# Side-chain swaps in a nanobody against a DUF5329 protein

The target is a bacterial DUF5329 domain-containing protein.

Target sequence: MNPFLKLCLFLLLAGFGVQTQAATEVRNEARDIEALIQTVAHLQGATFLRNGSEYTAVKAAEHLRLKWKNAGSRVKTAEQFIDYCATRSSMSGETYRIRLVDGKTVDSAVFLRARLKELRGAPATARPATR

Starting nanobody, numbered sequentially rather than by an antibody scheme: QVQLQESGGGLVQAGGSLRLSCAASGRTFSIDMYGWFRQAPGKEREFVAAIEVAFGSTKYVDSVKGRFTISRDNSKNTVYLEMNSLKPEDTAVYYCGALAIGGSGSLKPENIEYWGQGTQVTVSS

The two are predicted to dock like this:
Amino acid sequence: MNPFLKLCLFLLLAGFGVQTQAATEVRNEARDIEALIQTVAHLQGATFLRNGSEYTAVKAAEHLRLKWKNAGSRVKTAEQFIDYCATRSSMSGETYRIRLVDGKTVDSAVFLRARLKELRGAPATARPATR
Amino acid sequence: QVQLQESGGGLVQAGGSLRLSCAASGRTFSIDMYGWFRQAPGKEREFVAAIEVAFGSTKYVDSVKGRFTISRDNSKNTVYLEMNSLKPEDTAVYYCGALAIGGSGSLKPENIEYWGQGTQVTVSS
Repeated sequence: MNPFLKLCLFLLLAGFGVQTQAATEVRNEARDIEALIQTVAHLQGATFLRNGSEYTAVKAAEHLRLKWKNAGSRVKTAEQFIDYCATRSSMSGETYRIRLVDGKTVDSAVFLRARLKELRGAPATARPATR
Repeated sequence: QVQLQESGGGLVQAGGSLRLSCAASGRTFSIDMYGWFRQAPGKEREFVAAIEVAFGSTKYVDSVKGRFTISRDNSKNTVYLEMNSLKPEDTAVYYCGALAIGGSGSLKPENIEYWGQGTQVTVSS
């Protein structure tokens, strides 16, 4: 597969539709944001720290989804999602943090930026097509 | 743009109660936090109370804890400040403020993006 334009070029005959082409592997910001939220939701055993309170992974993902919904058009990219919705409390100014099962604590934004880089650095054929 | 309009101020005796309202209009869907601030004569504007839109978390300045309650009515785009056990030192102009998602994330007045016009609260001894 060529790196960025492959999607549109390989679908001419199947009714799958070949868009010309730049759309074949067009980065879908909403799909990336959803993958980030799902990563949070599936961090079993992790504790999410915000405003002095501890939250489960499921509750933290729910909070992120509500902030994304409320952000509307202010969030156009996955990077903006991380910056605006997942980095710090508007109440305290404190960064959101994650305590992982191994006991390490990381900033939520640092964790999610690393995950986004994985999603975007992987070859297209290696990306989870079913997600 | 977001417009904020306060109401409910007035004159009250010490120990009394008052309820302020802040009606929000315009592009309110992007607002992450609403707050109440106050400014006494000759003083800087100070934080009083705030409420986060997503989960309804609240924060108060220590001097009003247990006496003031901030709340929000989603259906009316209105934020309230219920003020009980009022003291003369609560006398000030009270301002509603709002911060959009992506703002600085601090409750300092210089970080607030939208302000109302203010409503006077006077507590007589």

Every structure and outcome here is a computed prediction, and none has been tested experimentally.

## Ser30 to Leu and Phe55 to Leu

In the starting nanobody, Ser30 of CDR1 rests against the target's Arg74, while Phe55 of CDR2 lies across the target's Glu62, His63 and Leu66. Swapping both for leucine probably impairs binding. The mutant has no reliable docked position, so there are no new contacts to read. Leucine may be a poor substitute for the flat ring, but either swap could be responsible.

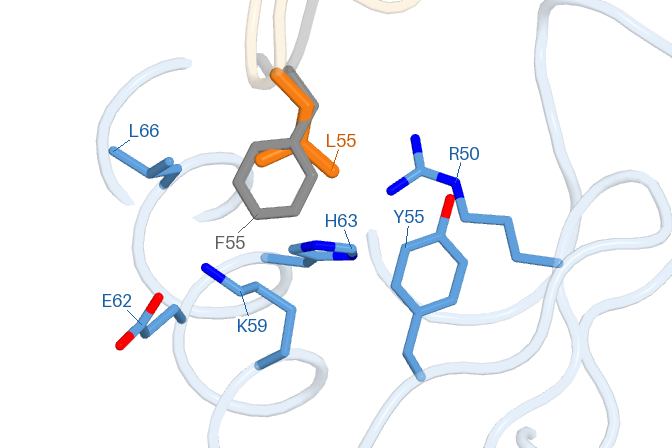
Phe55 to Leu near the target's Glu62, His63 and Leu66, with the old side chain gray, the new one orange and target residues blue. Each close-up shows one of several predicted models, with close polar atoms joined by dashes; the description keeps to bonds found in a majority of the models.

## Gly102 to Pro

Gly102, in CDR3, just grazes the target's Tyr84. The proline mutant behaves, in prediction, as a compromised binder, and its placement is uncertain. With so little contact at stake, I suspect the backbone: proline forbids many conformations open to glycine.

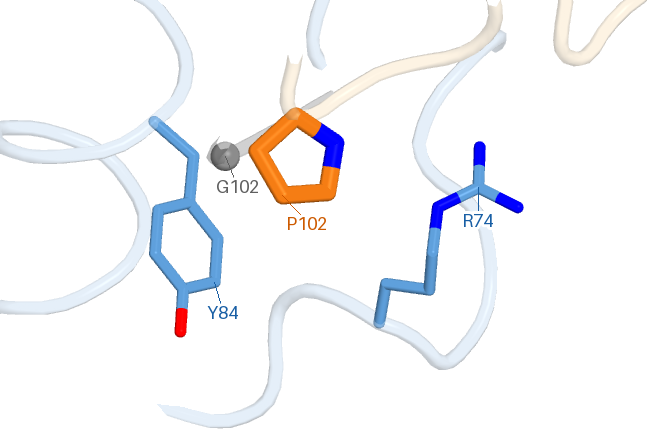
Gly102 to Pro, with the target's Arg74 and Tyr84.

## Ser30 to Trp and Phe55 to Asn

These swaps replace the serine against the target's Arg74 and the ring on its Glu62, His63 and Leu66. If you make both, predicted binding goes down. Trp30 contacts the target's Ala71 and Arg74 and forms a main-chain hydrogen bond with Asn70, but Asn55 only brushes Arg50 and His63. The target's Met91 also trades the binder's Glu52 for its Lys59. Losing the aromatic surface at 55 plausibly outweighs anything tryptophan adds.

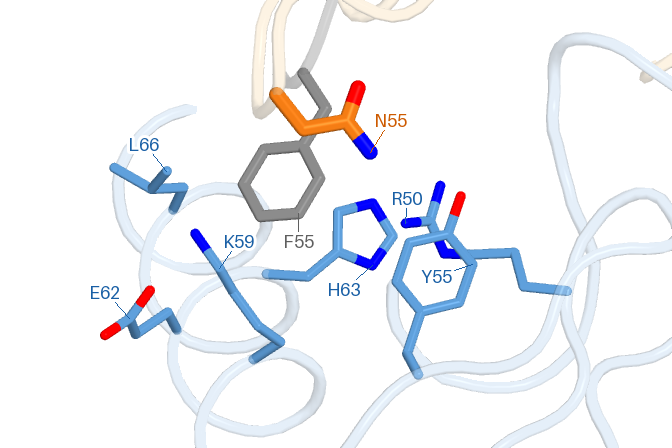
Phe55 to Asn, with target residues including Arg50, Glu62, His63 and Leu66.

## Ser57 to Gly and Ala100 to Glu

Ser57 of CDR2 lies at the fringe of the target's Met91, and Ala100 of CDR3 hardly reaches its Arg74. With these swaps, affinity will probably stay put, and the starting design remains the current lead. Glu100 forms a salt bridge with Arg74, while Gly57 stays marginal. Elsewhere, the binder's Ala54 meets the target's Leu66, and Ser30 loses Arg74. An exposed salt bridge may barely repay the cost of stripping water from both charges.

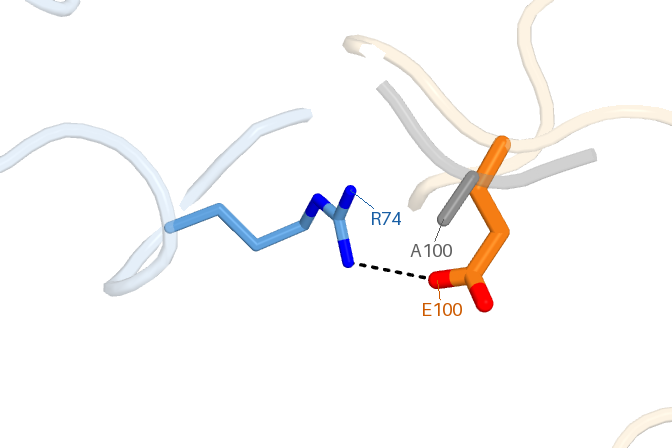
Ala100 to Glu, beside the target's Arg74.

## Phe55 to Lys and Gly105 to Gln

Phe55 covers the target's helix around His63, and Gly105 of CDR3 shares a main-chain hydrogen bond with the target's Gly93. Together these swaps probably impair binding severely, and no dependable complex emerges. Lysine brings positive charge near the target's Arg50, and glutamine may crowd a close backbone approach, though the two effects cannot be separated.

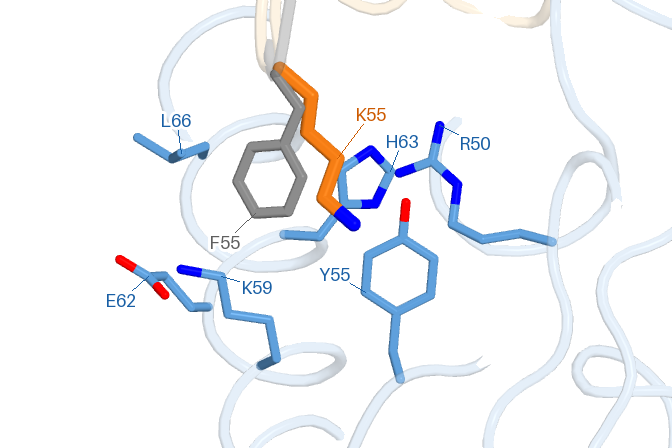
Phe55 to Lys, laid onto the earlier design's pose, with the target's Arg50, Glu62, His63 and Leu66.

## Ala54 to Val

Ala54, in CDR2, makes only glancing contact with the target's His63, Leu66, Lys67 and Asn70. The valine mutant is predicted to be an improved binder and becomes the current lead. Val54 sits snugly against His63, Leu66 and Lys67, its extra methyl groups apparently filling spare room along the helix. The binder also gains a hydrogen bond from Glu52 to the target's Ser89, and a contact from Lys59 to Met91.

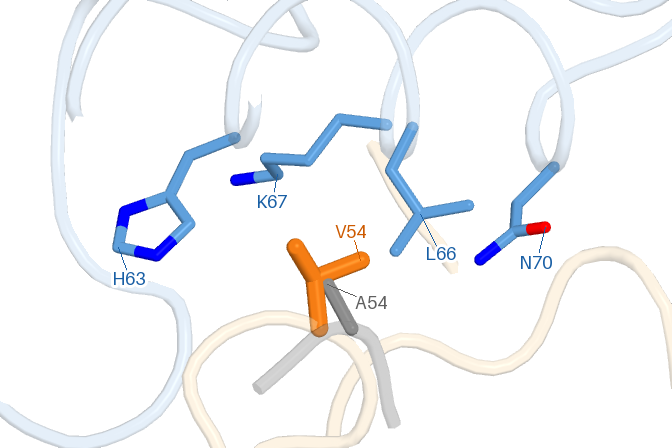
Ala54 to Val, with the target's His63, Leu66, Lys67 and Asn70.

## Val54 to Ala and Leu99 to Met

Val54 now nestles against the target's His63, Leu66 and Lys67, and Leu99 of CDR3 touches its Ser90. If you make these swaps, modelled binding drops sharply. Met99 still reaches Ser90, but Ala54 merely skims the helix. The binder's Met33 loses the target's Met91, and Glu52 loses its bond to Ser89. Undoing the valine likely explains part of the drop, and methionine may add to it.

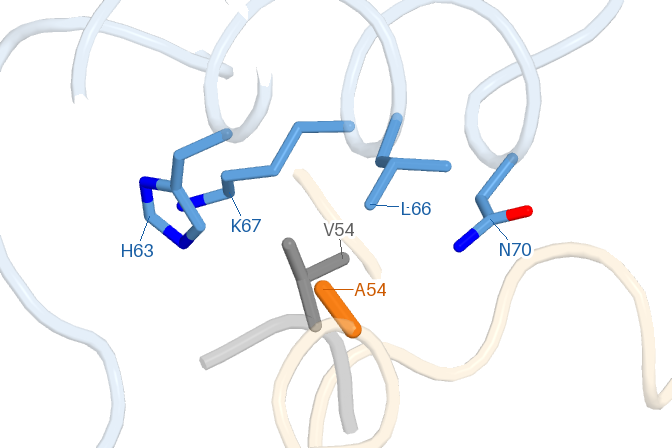
Val54 to Ala, with the target's His63, Leu66, Lys67 and Asn70.

## Lys59 to Leu and Gly105 to Leu

The binder's Lys59, in CDR2, leans on the target's Met91, while Gly105 sits lightly beside its Ser89, Ser90, Ser92 and Gly93. With leucine at both positions, affinity will probably fall steeply. Leu59 keeps Met91 and Leu105 finds the target's Arg88, but the binder's Asp32 and Leu99 no longer nest against Ser90. Bulk at 105 may push the loops apart, which would also fit the glutamine mutant, although neither swap was tested alone.

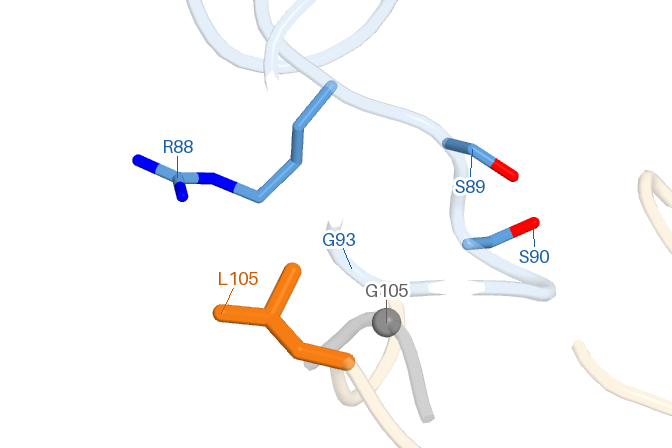
Gly105 to Leu, with the target's Arg88, Ser89, Ser90 and Gly93.

## Ser30 to Lys and Ser57 to Asn

Ser30 contacts the target's Arg74, and Ser57 is just within reach of its Tyr55 and Met91. This pair probably weakens binding. Lys30 leaves Arg74 and only grazes Asn70, while Asn57 adds faint contacts with the target's Asn51 and Ser53. The binder's Phe55 picks up the target's Tyr55. Repulsion between lysine and arginine could contribute, though leucine and tryptophan at 30 also appear in weaker mutants, so size may matter too.

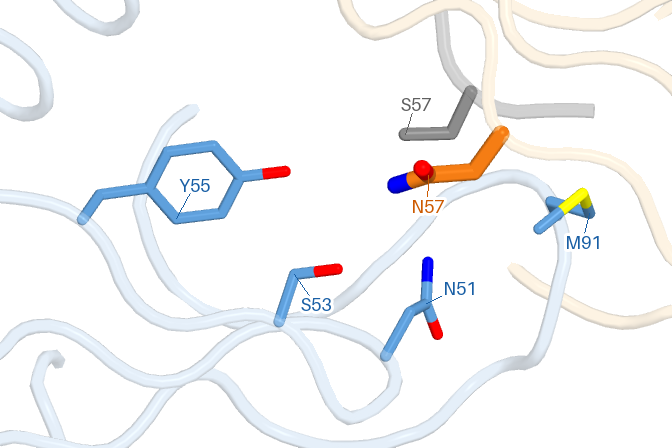
Ser57 to Asn, with the target's Asn51, Ser53, Tyr55 and Met91.

## Ile101 to Tyr

Ile101 of CDR3 fits among the target's Asn70, Ala71 and Tyr84, and its backbone hydrogen-bonds to Arg74. In prediction, the tyrosine mutant is a badly compromised binder. Tyr101 retains the hydrogen bond, Asn70 and Ala71, and gains Lys67, but loses Tyr84. The long, flat ring seems unable to settle into a niche between helices that suits a compact, branched side chain.

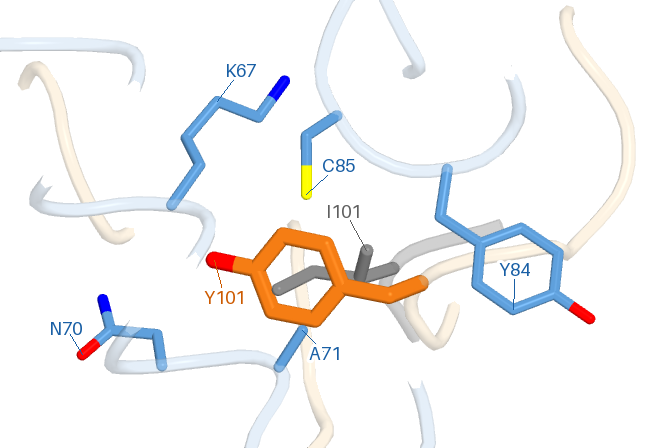
Ile101 to Tyr, with the target's Lys67, Asn70, Ala71, Tyr84 and Cys85.

## Met33 to Arg and Ala50 to Val

Met33 of CDR1 and Ala50 of CDR2 both press against the target's Met91. If you make both swaps, expected binding falls a long way, and the mutant cannot be placed with confidence. Arginine would put a charge beside a hydrophobic side chain, and valine could take up room that Met91 needs. Either might be enough.

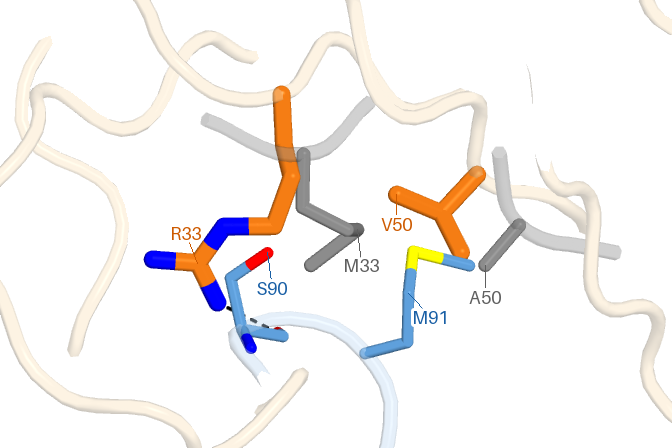
Met33 to Arg and Ala50 to Val, with the target's Ser90 and Met91.

## Glu52 to Gln and Phe55 to Val

In the current lead, Glu52 of CDR2 hydrogen-bonds to the target's Asn51 and Ser89 and flanks Met91. Phe55 lies against the target's Arg50, His63 and Tyr96. With these swaps, affinity will probably decrease greatly, and the docking is again unresolved. Every mutant lacking Phe55 fares worse, suggesting that the ring matters, but each carries a second swap. Here the loss of glutamate's charge may also count.

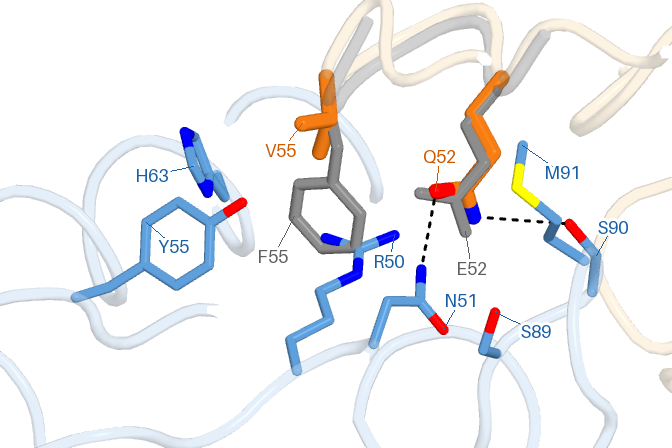
Glu52 to Gln and Phe55 to Val, with target residues including Arg50, Asn51, His63, Ser89 and Met91.

## Phe29 to Val and Ile101 to Gly

Phe29 of CDR1 skims the target's Asn70 and Ala71, while Ile101 occupies the niche beside its Tyr84. These swaps probably do heavy damage to binding. Val29 still grazes Asn70, but Gly101 keeps only faint contacts with Arg74 and Ser90. The binder's Asp32 and Leu99 also loosen from Ser90. Emptying the niche is the likelier cause, and alongside the tyrosine result it suggests a need for a close fit.

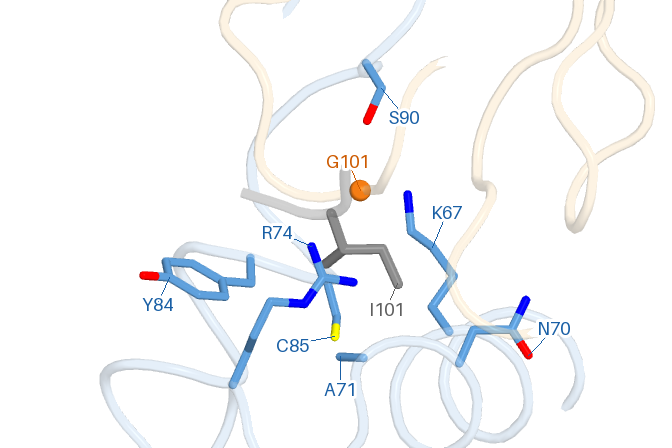
Ile101 to Gly, with target residues including Asn70, Ala71, Arg74, Tyr84 and Ser90.

## Ser30 to Gly and Ser106 to Gly

Ser30 rests on the target's Arg74, and Ser106 of CDR3 makes a main-chain hydrogen bond with its Ser90. The double glycine mutant is modelled as an improved binder and becomes the current lead. Gly106 keeps that bond. Gly30 and Ile31 now hydrogen-bond through their backbones to the target's Asn70, Phe29 takes over Arg74, and Met33 reaches Ser90. In exchange, Val54 loses His63, and Ile101 loses Asn70 and its bond to Arg74. Glycine may let the loops settle closer, though neither swap can be credited alone.

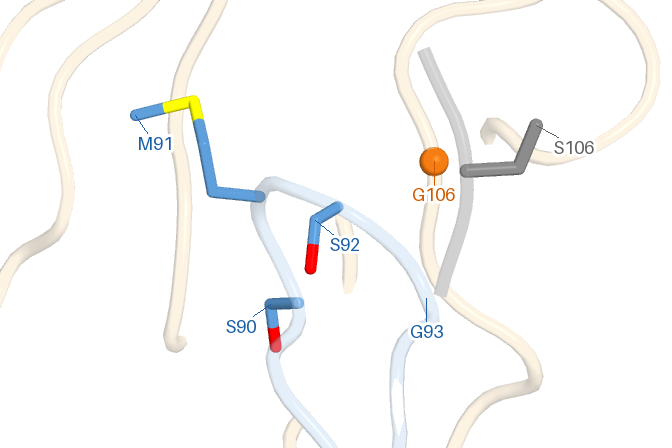
Ser106 to Gly, with the target's Ser90, Met91, Ser92 and Gly93.

## Ala100 to Leu and Ile112 to Phe

Ala100 scarcely meets the target's Arg74, and Ile112, also in CDR3, has no consistent target contact. If you make both swaps, predicted binding goes up, and this mutant becomes the current lead. Leu100 lies against Arg74, although Leu99 loses Ser90. Leucine may suit the arginine's hydrocarbon stem, without the desolvation cost of glutamate. Phe112 also stays clear of the target, but an indirect effect on the loop remains possible.

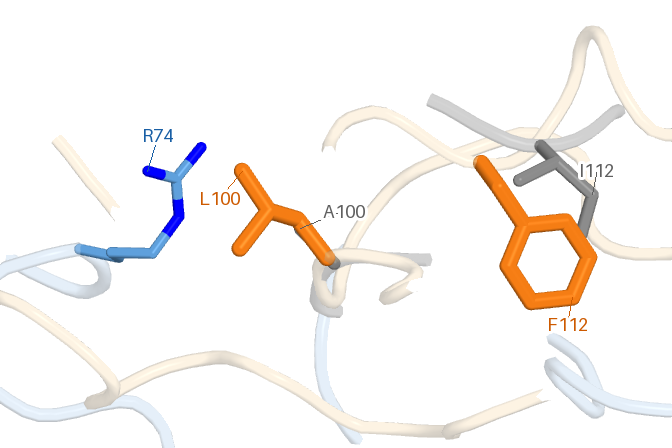
Ala100 to Leu and Ile112 to Phe, with the target's Arg74.

## What this target wants from a binder

The best design overall carries Ser30 to Gly, Ala54 to Val, Ala100 to Leu, Ser106 to Gly and Ile112 to Phe. It is predicted to bind far better than the starting nanobody, with a confidently modelled interface.

Final sequence: QVQLQESGGGLVQAGGSLRLSCAASGRTFGIDMYGWFRQAPGKEREFVAAIEVVFGSTKYVDSVKGRFTISRDNSKNTVYLEMNSLKPEDTAVYYCGALLIGGSGGLKPENFEYWGQGTQVTVSS

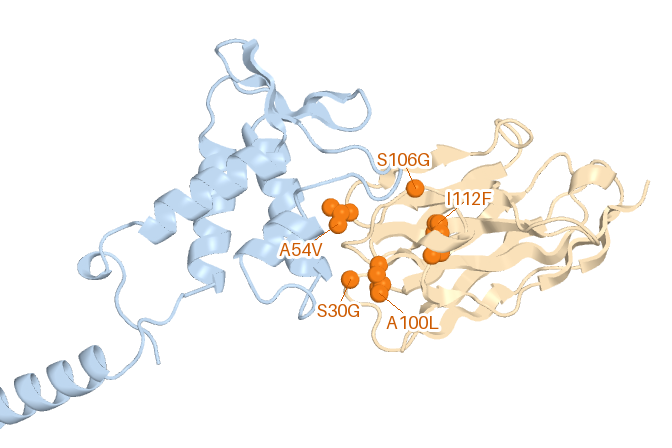
The final complex, with the target pale blue, the binder pale orange and side chains that differ from the start as orange spheres.

Along the target's helices, the predictions favor well-fitted hydrophobic side chains. Val54, the only gain isolated by a single swap, meets Leu66, Lys67 and Asn70. Ile101 sits among Lys67, Ala71, Tyr84 and Cys85, and the Phe55 ring spans Arg50, His63, Lys67 and Tyr96. The target's Arg74 is flanked by the binder's Phe29 and Leu100.

The target's Met91 is enclosed by the binder's Met33, Ala50, Glu52, Lys59 and Leu107, a largely nonpolar cradle with charged edges. The binder's Asp32 and Glu52 form salt bridges with the target's Lys67 and Arg50, respectively, and Asp32 also hydrogen-bonds to Ser90. Glycine appears to suit binder positions 30 and 106, whose backbones bond to the target's Asn70 and Ser90.

The predictions argue against proline at 102 and tyrosine at 101. Less certainly, because the swaps came in pairs, they disfavor emptying position 101, removing the ring at 55, adding bulk at 30 or 105, and crowding or adding charge to the cradle around the target's Met91.